The binder, a 115-residue nanobody, covered a surface of the toxin Doc from the Terrabacteria group where helices carrying charged and small side chains adjoin a loop with exposed hydrophobic residues. All structures and outcomes described here were predicted by computation, and none was measured.

Target sequence: MIYLTLDELVHVAERTLGGKVEVRDYGLLEAAVARPRASVFGGDAYPDLKAKTAALLHSLARNHALVDGNKRLALAATIAFLGVNGRRLTFSNDEAYDFIIAVATGDLDDVAAIAARIRDSIEPR

Starting nanobody: QLQLVESGGGLVQAGGSMRLSCAASRNIADFIVGWHRQAPGKQRELVAKIEGGSTDYADSVKGRFTISRDNTKNTVYLQMNSLKVEDTAVYYCAAFDFSTSAEYWGQGTQVTVSS

Predicted complex (target, then binder):
Amino acid sequence: MIYLTLDELVHVAERTLGGKVEVRDYGLLEAAVARPRASVFGGDAYPDLKAKTAALLHSLARNHALVDGNKRLALAATIAFLGVNGRRLTFSNDEAYDFIIAVATGDLDDVAAIAARIRDSIEPR
Amino acid sequence: QLQLVESGGGLVQAGGSMRLSCAASRNIADFIVGWHRQAPGKQRELVAKIEGGSTDYADSVKGRFTISRDNTKNTVYLQMNSLKVEDTAVYYCAAFDFSTSAEYWGQGTQVTVSS
């Protein structure tokens, strides 16, 4: 399992949003990037890649760490995290958009439900 | 800061039922909440946890214990049915804030199951 660092997440944001990114709260970025490796109650909170990816996406799509571009960062970071772990999303552009909107609005709220959707939409790269 | 207060423990006969409550000092909808227990001379173990609508249980309690939450009351419950002497322990409520990576623990409530 390869995890993104805060610096790598910021780099993803810069590449995705063009130029200097306006961060409202670096602590929220740090918490989001740390979530996939969280040890909660003495155990791995998110045991596999789909759960870890869902946790990252859930935090980035919802925690408003950036002034603008939170949804685009959430998608880009999801792709980057899956990519460094040897997977790619199989979504069309429209499917990816709808998926991110559903997570951001809370229509797809539960990390387990998000993970199930990711499981059904990834392949080896 | 978050404070967690457990209640509902006590003495119960084997085969009986008991419900534990964990009252939080503020909203915990975005927290991972777990019930843990520690029997005398043993390590503390996770019994059940809840995150959103998803629940998970230790094998030793599956089918007998149910974790649930009421976000309007900031309270998480552990319904314990078909209790065994082996369930005797101090039960702790714990909550993890994934937004800040902070972890909070209650003081515990004693559950004693007599044969």

Residues are numbered sequentially along each chain, without an antibody scheme. At the start, the binder's His36, Leu46, Ala94, Phe96 and Glu103 surrounded target Phe41, while its Glu51 and Phe98 met target Arg35. Each trial made substitutions in the best nanobody so far, called the template, and was judged against it.

## Trial 1: position 101

Serine 101, a CDR3 residue with no steady target contact, was changed to glutamine. The predicted effect was neutral, and the template was kept. The glutamine only grazed target Ala34, probably too lightly to matter, and binder Phe98 lost contact with target His58.

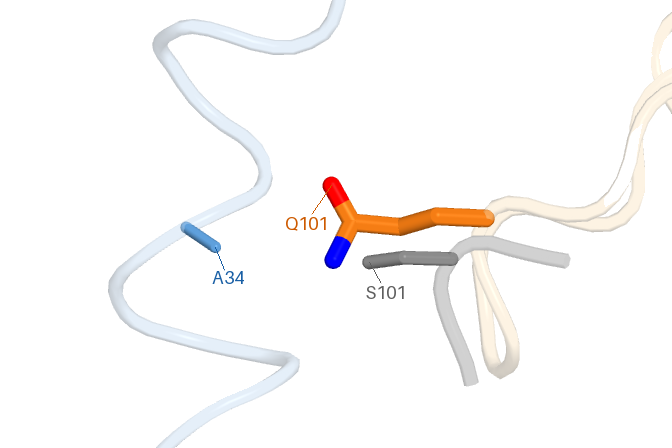
Serine 101 to glutamine near target Ala34, with the old side chain gray, the new one orange and target residues blue. These views use one predicted model apiece and draw its polar contacts as dashes; some don't hold up in repeat predictions, and the text doesn't count them.

## Trial 2: positions 96 and 103

Phenylalanine 96 to leucine was combined with glutamate 103 to tryptophan. Both original residues lay against target Phe41, and Phe96 also met target Ala38 and Val40. The variant was expected to be a much weaker binder and was dropped. It could not be placed confidently on the target, perhaps because two sides of the pocket for Phe41 changed shape together.

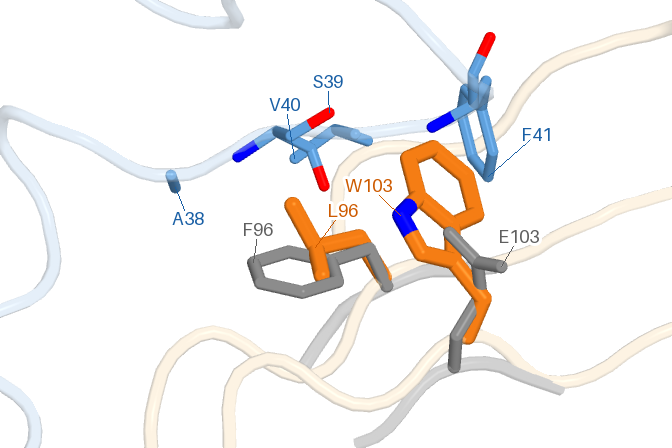
Phenylalanine 96 to leucine and glutamate 103 to tryptophan, overlaid on the template's pose beside target Ala38, Val40 and Phe41.

## Trial 3: position 96

Phenylalanine 96, which touched target Ala38, Val40 and Phe41, was changed to histidine. The predicted effect was positive, and this design became the template. Histidine kept the contacts with Val40 and Phe41 but not Ala38. A smaller, more polar ring may have suited the loop's edge, although the contacts alone did not explain the gain.

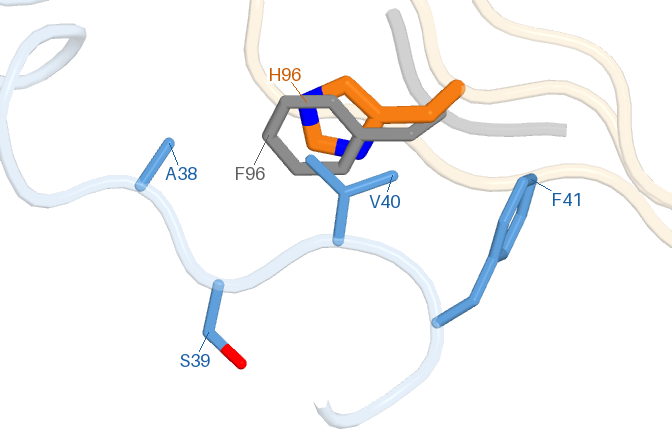
Phenylalanine 96 to histidine beside target Ala38, Ser39, Val40 and Phe41.

## Trial 4: positions 32 and 96

Isoleucine 32 to tyrosine, in CDR1, accompanied the return of histidine 96 to phenylalanine. Both outgoing residues touched target Val40, and His96 also touched target Phe41. A weaker binder was expected, so the template stood. No reliable binding arrangement emerged. Since only Tyr32 distinguished this variant from the starting nanobody, its bulky ring probably fitted poorly beside Val40.

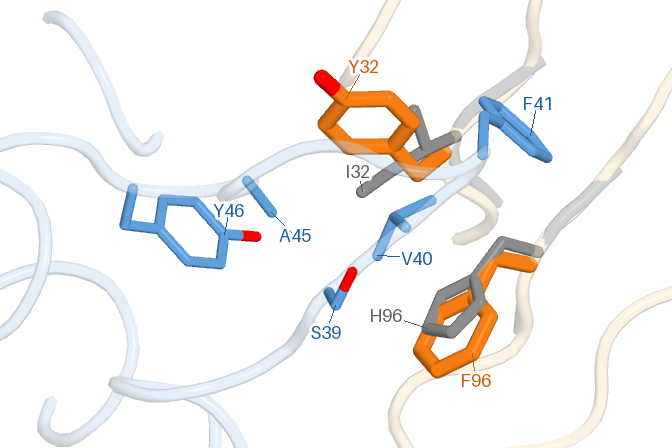
Isoleucine 32 to tyrosine and histidine 96 to phenylalanine near target Val40, Phe41 and Tyr46.

## Trial 5: positions 95 and 103

Alanine 95 to tryptophan was paired with glutamate 103 to valine. The alanine had brushed target Phe41, while the glutamate rested against it and hydrogen-bonded to its backbone. The predicted effect was strongly negative, and neither was kept. The modelled complex was uncertain. Valine's side chain cannot form that hydrogen bond, and tryptophan may have crowded the base of CDR3.

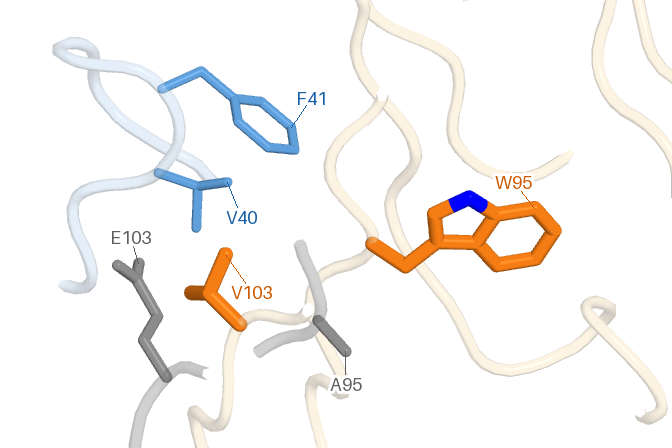
Alanine 95 to tryptophan and glutamate 103 to valine beside target Val40 and Phe41.

## Trial 6: positions 32 and 98

Isoleucine 32, next to target Val40, was changed to tyrosine, and phenylalanine 98, against target Arg35 and His58, to serine. Predicted binding was much weaker, and the pair was discarded. The nanobody's position was unresolved. Added bulk at 32 and the missing ring at 98 were both plausible causes.

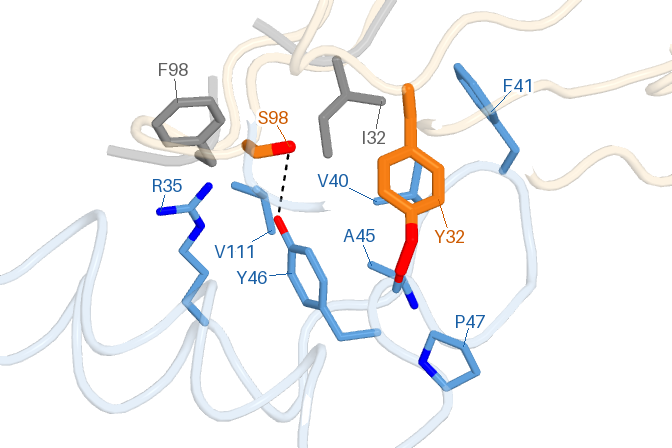
Isoleucine 32 to tyrosine and phenylalanine 98 to serine near target Arg35, Val40, Phe41 and Tyr46.

## Trial 7: position 34

Glycine 34, in marginal contact with target Phe41, was changed to glutamine. The predicted effect was negative, so glycine stayed. The glutamine and binder Trp105 both now touched Phe41, but binder His36 no longer did. The new side chain probably intruded on space that the target's ring had used.

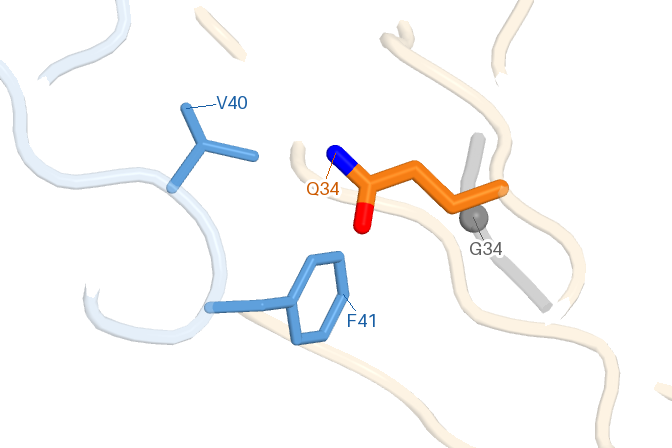
Glycine 34 to glutamine beside target Val40 and Phe41.

## Trial 8: positions 53 and 98

Glycine 53 to arginine, in CDR2, came with phenylalanine 98 to tryptophan. The glycine backbone had hydrogen-bonded to target Asp110, and the phenylalanine lay against target Arg35 and His58. This variant was expected to be a stronger binder and became the template. Trp98 kept both contacts and reached target Ser59 and Arg62, while Arg53 only skimmed Asp110. Either the broader ring or a positive charge near the acidic loop could have helped.

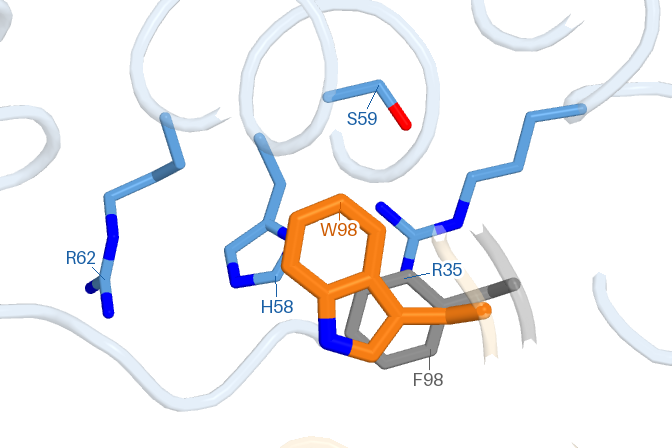
Phenylalanine 98 to tryptophan beside target Arg35, His58, Ser59 and Arg62.

## Trial 9: position 51

Glutamate 51 was changed to arginine. It had formed a salt bridge with target Arg35, hydrogen-bonded to target Tyr46, and packed against that tyrosine and target Val111. The predicted effect was large and negative, and glutamate was retained. No dependable complex was obtained, most likely because the charge reversal replaced attraction to Arg35 with repulsion.

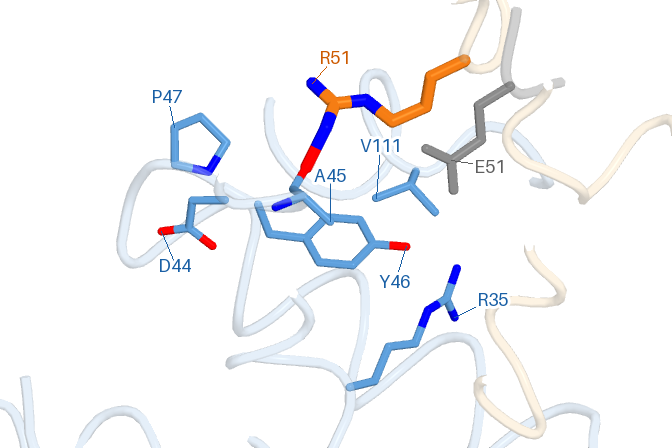
Glutamate 51 to arginine near target Arg35, Tyr46 and Val111.

## Trial 10: positions 32 and 94

Isoleucine 32 to phenylalanine and alanine 94 to aspartate altered residues touching target Val40 and Phe41, respectively. A much weaker binder was expected, and the template was unchanged. The variant had no well-defined placement. Burying a carboxylate beside Phe41 would be costly, and a ring at 32 may also have been too large.

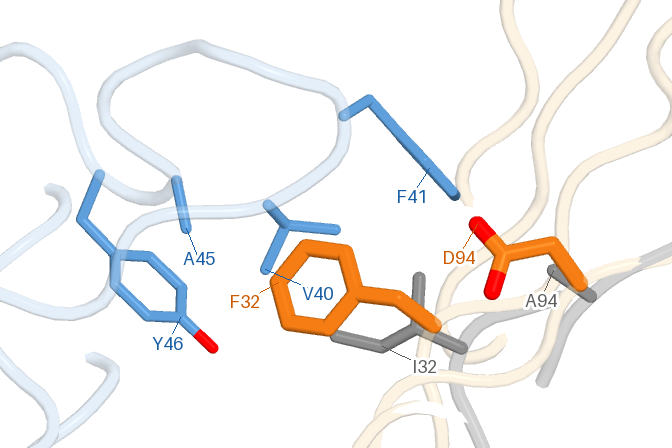
Isoleucine 32 to phenylalanine and alanine 94 to aspartate near target Val40, Phe41 and Tyr46.

## Trial 11: positions 32 and 96

Isoleucine 32 to tyrosine was combined with histidine 96 to methionine. Both original residues contacted target Val40, and the histidine also met target Phe41. The pair had a strongly negative predicted effect and was set aside. As with the earlier aromatic residues at 32, the binding geometry was uncertain, and a flexible chain at 96 may have added to the cost.

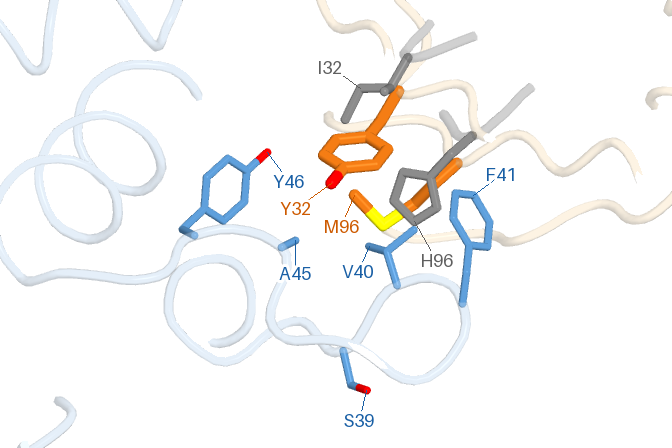
Isoleucine 32 to tyrosine and histidine 96 to methionine near target Val40, Phe41 and Tyr46.

## Trial 12: positions 96 and 98

Histidine 96 to phenylalanine and tryptophan 98 to phenylalanine restored two starting residues. The histidine had touched target Val40 and Phe41, and the tryptophan target Arg35, His58, Ser59 and Arg62. Binding was expected to be far weaker, so the template remained. Phe96 held the same contacts, but Phe98 kept only Arg35, and binder Ser54 lost a hydrogen bond to target Asp110. These losses may have contributed, though neither substitution could be singled out.

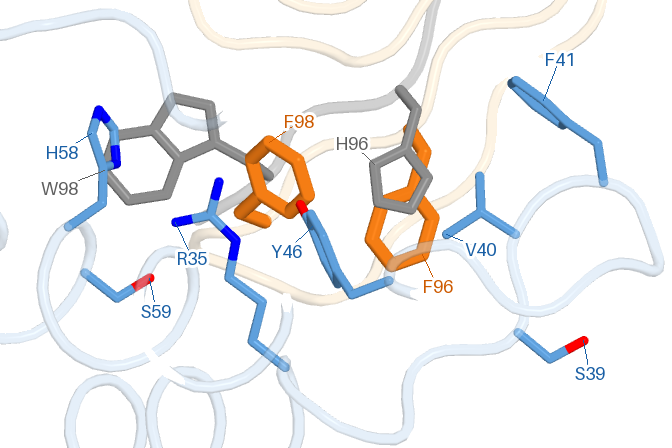
Histidine 96 and tryptophan 98, each changed to phenylalanine, near target Arg35, Val40, Phe41 and His58.

## Trial 13: positions 31 and 98

Phenylalanine 31, which lacked a steady target contact, was changed to aspartate, and tryptophan 98, against target Arg35, His58, Ser59 and Arg62, to phenylalanine. The predicted effect was positive, and both entered the template.

Asp31 made no steady contact either, but Phe98 now lay against target Arg35, Val40 and Tyr46. Binder Asp30 reached target His58, binder Arg53 formed a salt bridge with target Asp109, and target Phe41 gained contact with binder Ile32 while losing His96. The benefit may have come from a reshaped CDR1 that let the interface settle differently.

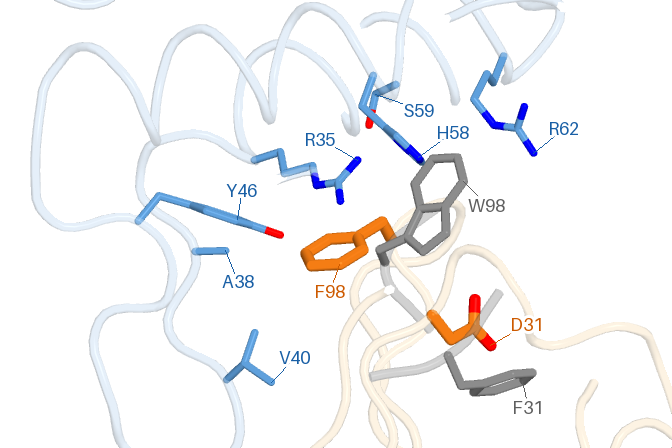
Phenylalanine 31 to aspartate and tryptophan 98 to phenylalanine near target Arg35, Val40, Tyr46 and His58.

## Trial 14: positions 54 and 99

Serine 54 to isoleucine was paired with serine 99 to valine. The first serine had lightly touched target Asp110 and Ala112, the second target Leu28 and Ala31. The variant, expected to be a much weaker binder, was not kept. Ile54 met target Ala112, Val99 met target Asn63, and binder Arg53 gained a salt bridge with Asp110. However, binder Phe98 left target Val40 and Tyr46 for His58, a shift that may have outweighed those additions.

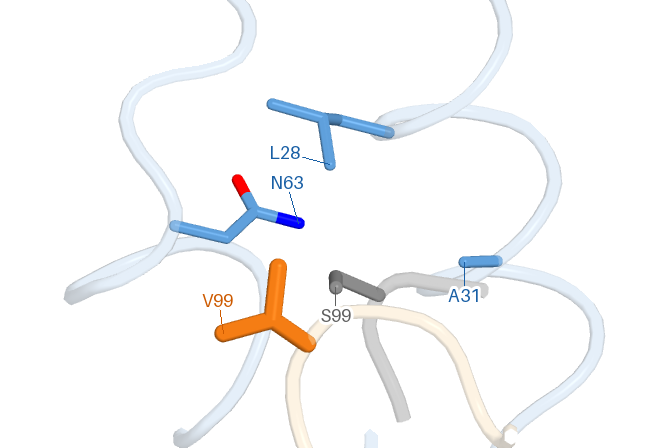
Serine 99 to valine near target Leu28, Ala31 and Asn63.

## Trial 15: positions 30 and 99

Aspartate 30 to alanine accompanied serine 99 to threonine. The aspartate had touched target His58 and formed a salt bridge with target Arg62, while the serine grazed target Leu28 and Ala31. The predicted effect was strongly negative, leaving the template in place. Thr99 rested on Leu28, but Ala30 had no steady contact. The lost salt bridge was a likely cause, although branching at 99, shared with the previous trial, may also have hurt.

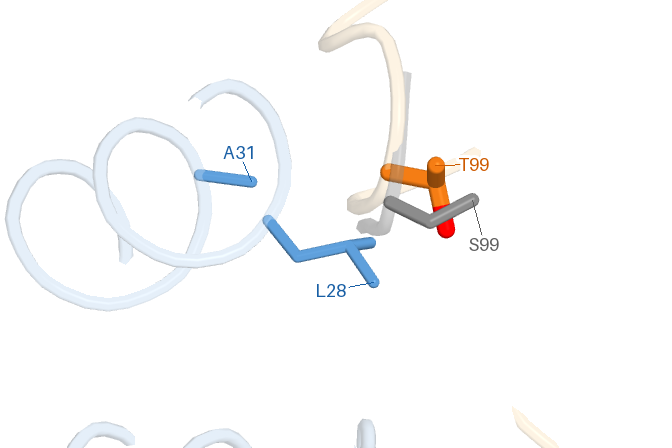
Serine 99 to threonine beside target Leu28 and Ala31.

## Trial 16: positions 100 and 101

Threonine 100 to valine and serine 101 to glutamine replaced two residues without steady target contacts. A stronger binder was expected, and both were carried forward. Val100 still lacked a steady contact, while Gln101 lay against target Ala31. That contact may have helped, but glutamine alone had been neutral in the first trial, so the valine or the altered template probably mattered too.

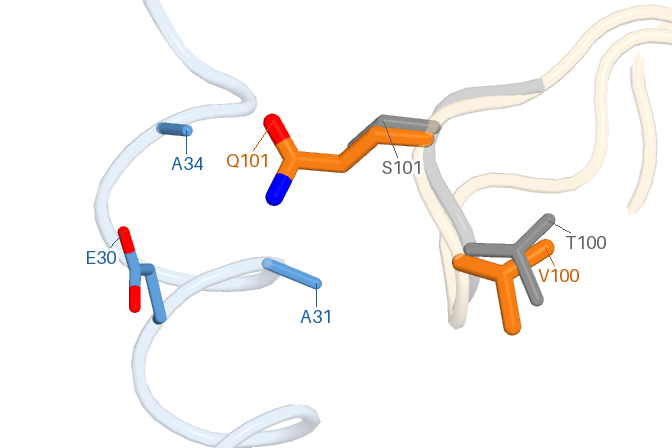
Threonine 100 to valine and serine 101 to glutamine near target Glu30, Ala31 and Ala34.

## Trial 17: positions 94 and 101

Alanine 94, against target Phe41, was changed to lysine, and glutamine 101, against target Ala31, to asparagine. Both were rejected after a large negative predicted effect. Each new residue kept its predecessor's partner, but Phe41 gained contacts with binder Leu46 and Lys49 and lost binder Glu103. A long, charged side chain probably disturbed the pocket, though the shortening at 101 could not be excluded.

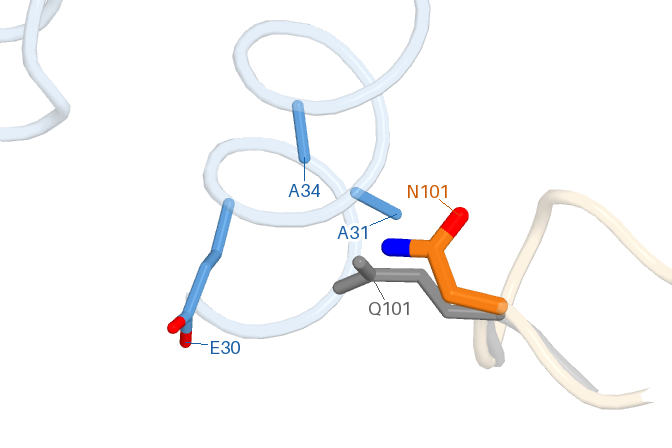
Glutamine 101 to asparagine beside target Glu30, Ala31 and Ala34.

## Trial 18: position 101

Glutamine 101, which touched target Ala31, was changed to phenylalanine. The variant was expected to be a far weaker binder, and glutamine stayed. The ring spread across target Ala31, Ala34, Arg35 and Ala38, while binder Arg53 lost its salt bridge with target Asp109. Making room for the ring may have displaced the nanobody elsewhere.

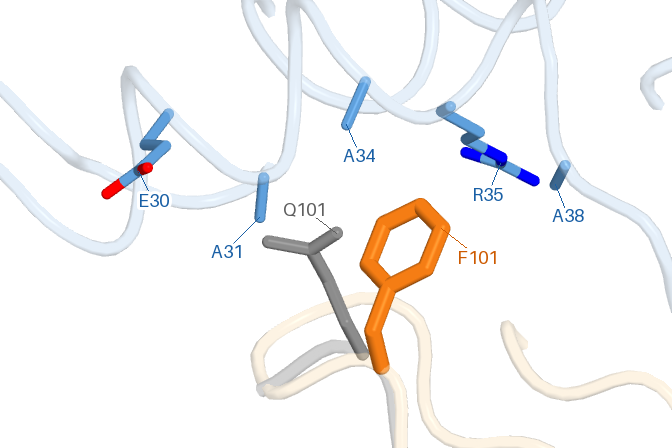
Glutamine 101 to phenylalanine beside target Ala31, Ala34, Arg35 and Ala38.

## Trial 19: positions 32 and 103

Isoleucine 32 to tyrosine was combined with glutamate 103 to tryptophan. The isoleucine had touched target Val40 and Phe41, and the glutamate had packed against Phe41 and hydrogen-bonded to its backbone. The predicted effect was strongly negative, and neither was adopted. No trustworthy arrangement was found, plausibly because two large rings crowded the target loop and the glutamate's hydrogen bond was removed.

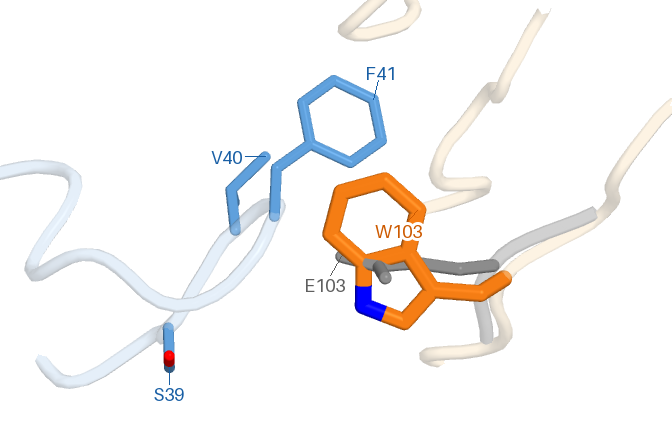
Glutamate 103 to tryptophan, overlaid on the template's pose beside target Ser39, Val40 and Phe41.

## The resulting design

The best design came from trial 16 and was expected to be a much stronger binder than the starting nanobody, with a confidently predicted interface. It carried phenylalanine 31 to aspartate, glycine 53 to arginine, phenylalanine 96 to histidine, threonine 100 to valine and serine 101 to glutamine.

Final nanobody: QLQLVESGGGLVQAGGSMRLSCAASRNIADDIVGWHRQAPGKQRELVAKIEGRSTDYADSVKGRFTISRDNTKNTVYLQMNSLKVEDTAVYYCAAHDFSVQAEYWGQGTQVTVSS

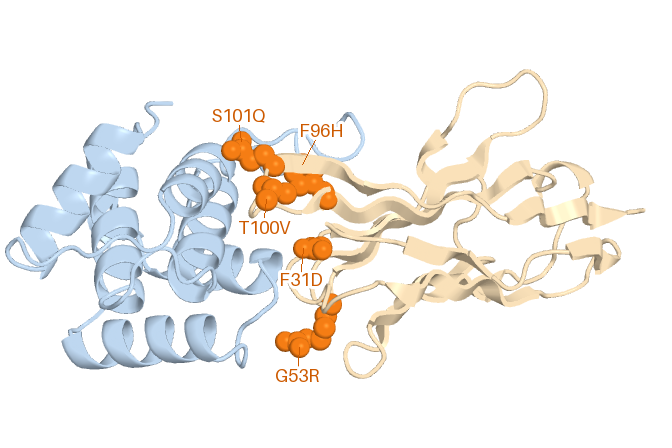
The final complex, with the target pale blue, the binder pale orange and side chains that differ from the start as orange spheres.

The predictions favored a binder that left room for target Val40 and Phe41. This meant small residues at 34 and 94, isoleucine at 32, histidines at 36 and 96, and a glutamate at 103 able to hydrogen-bond to the loop's backbone. Around that pocket they favored complementary charges, pairing binder Glu51 with target Arg35, binder Asp30 with target Arg62, and binder Arg53 with target Asp109. The preferred binder also had an aromatic ring at 98 against Arg35, serines at 54 and 99, and glutamine at 101 against target Ala31.

Among single substitutions, the predictions argued against reversing the charge at 51, filling position 34 with glutamine and placing phenylalanine at 101. Aromatic residues at 32, charges at 94, branched residues at 99 and hydrophobic replacements at 103 were consistently disfavored, although each was tried alongside another substitution. Added packing tended to be disfavored when it displaced established contacts.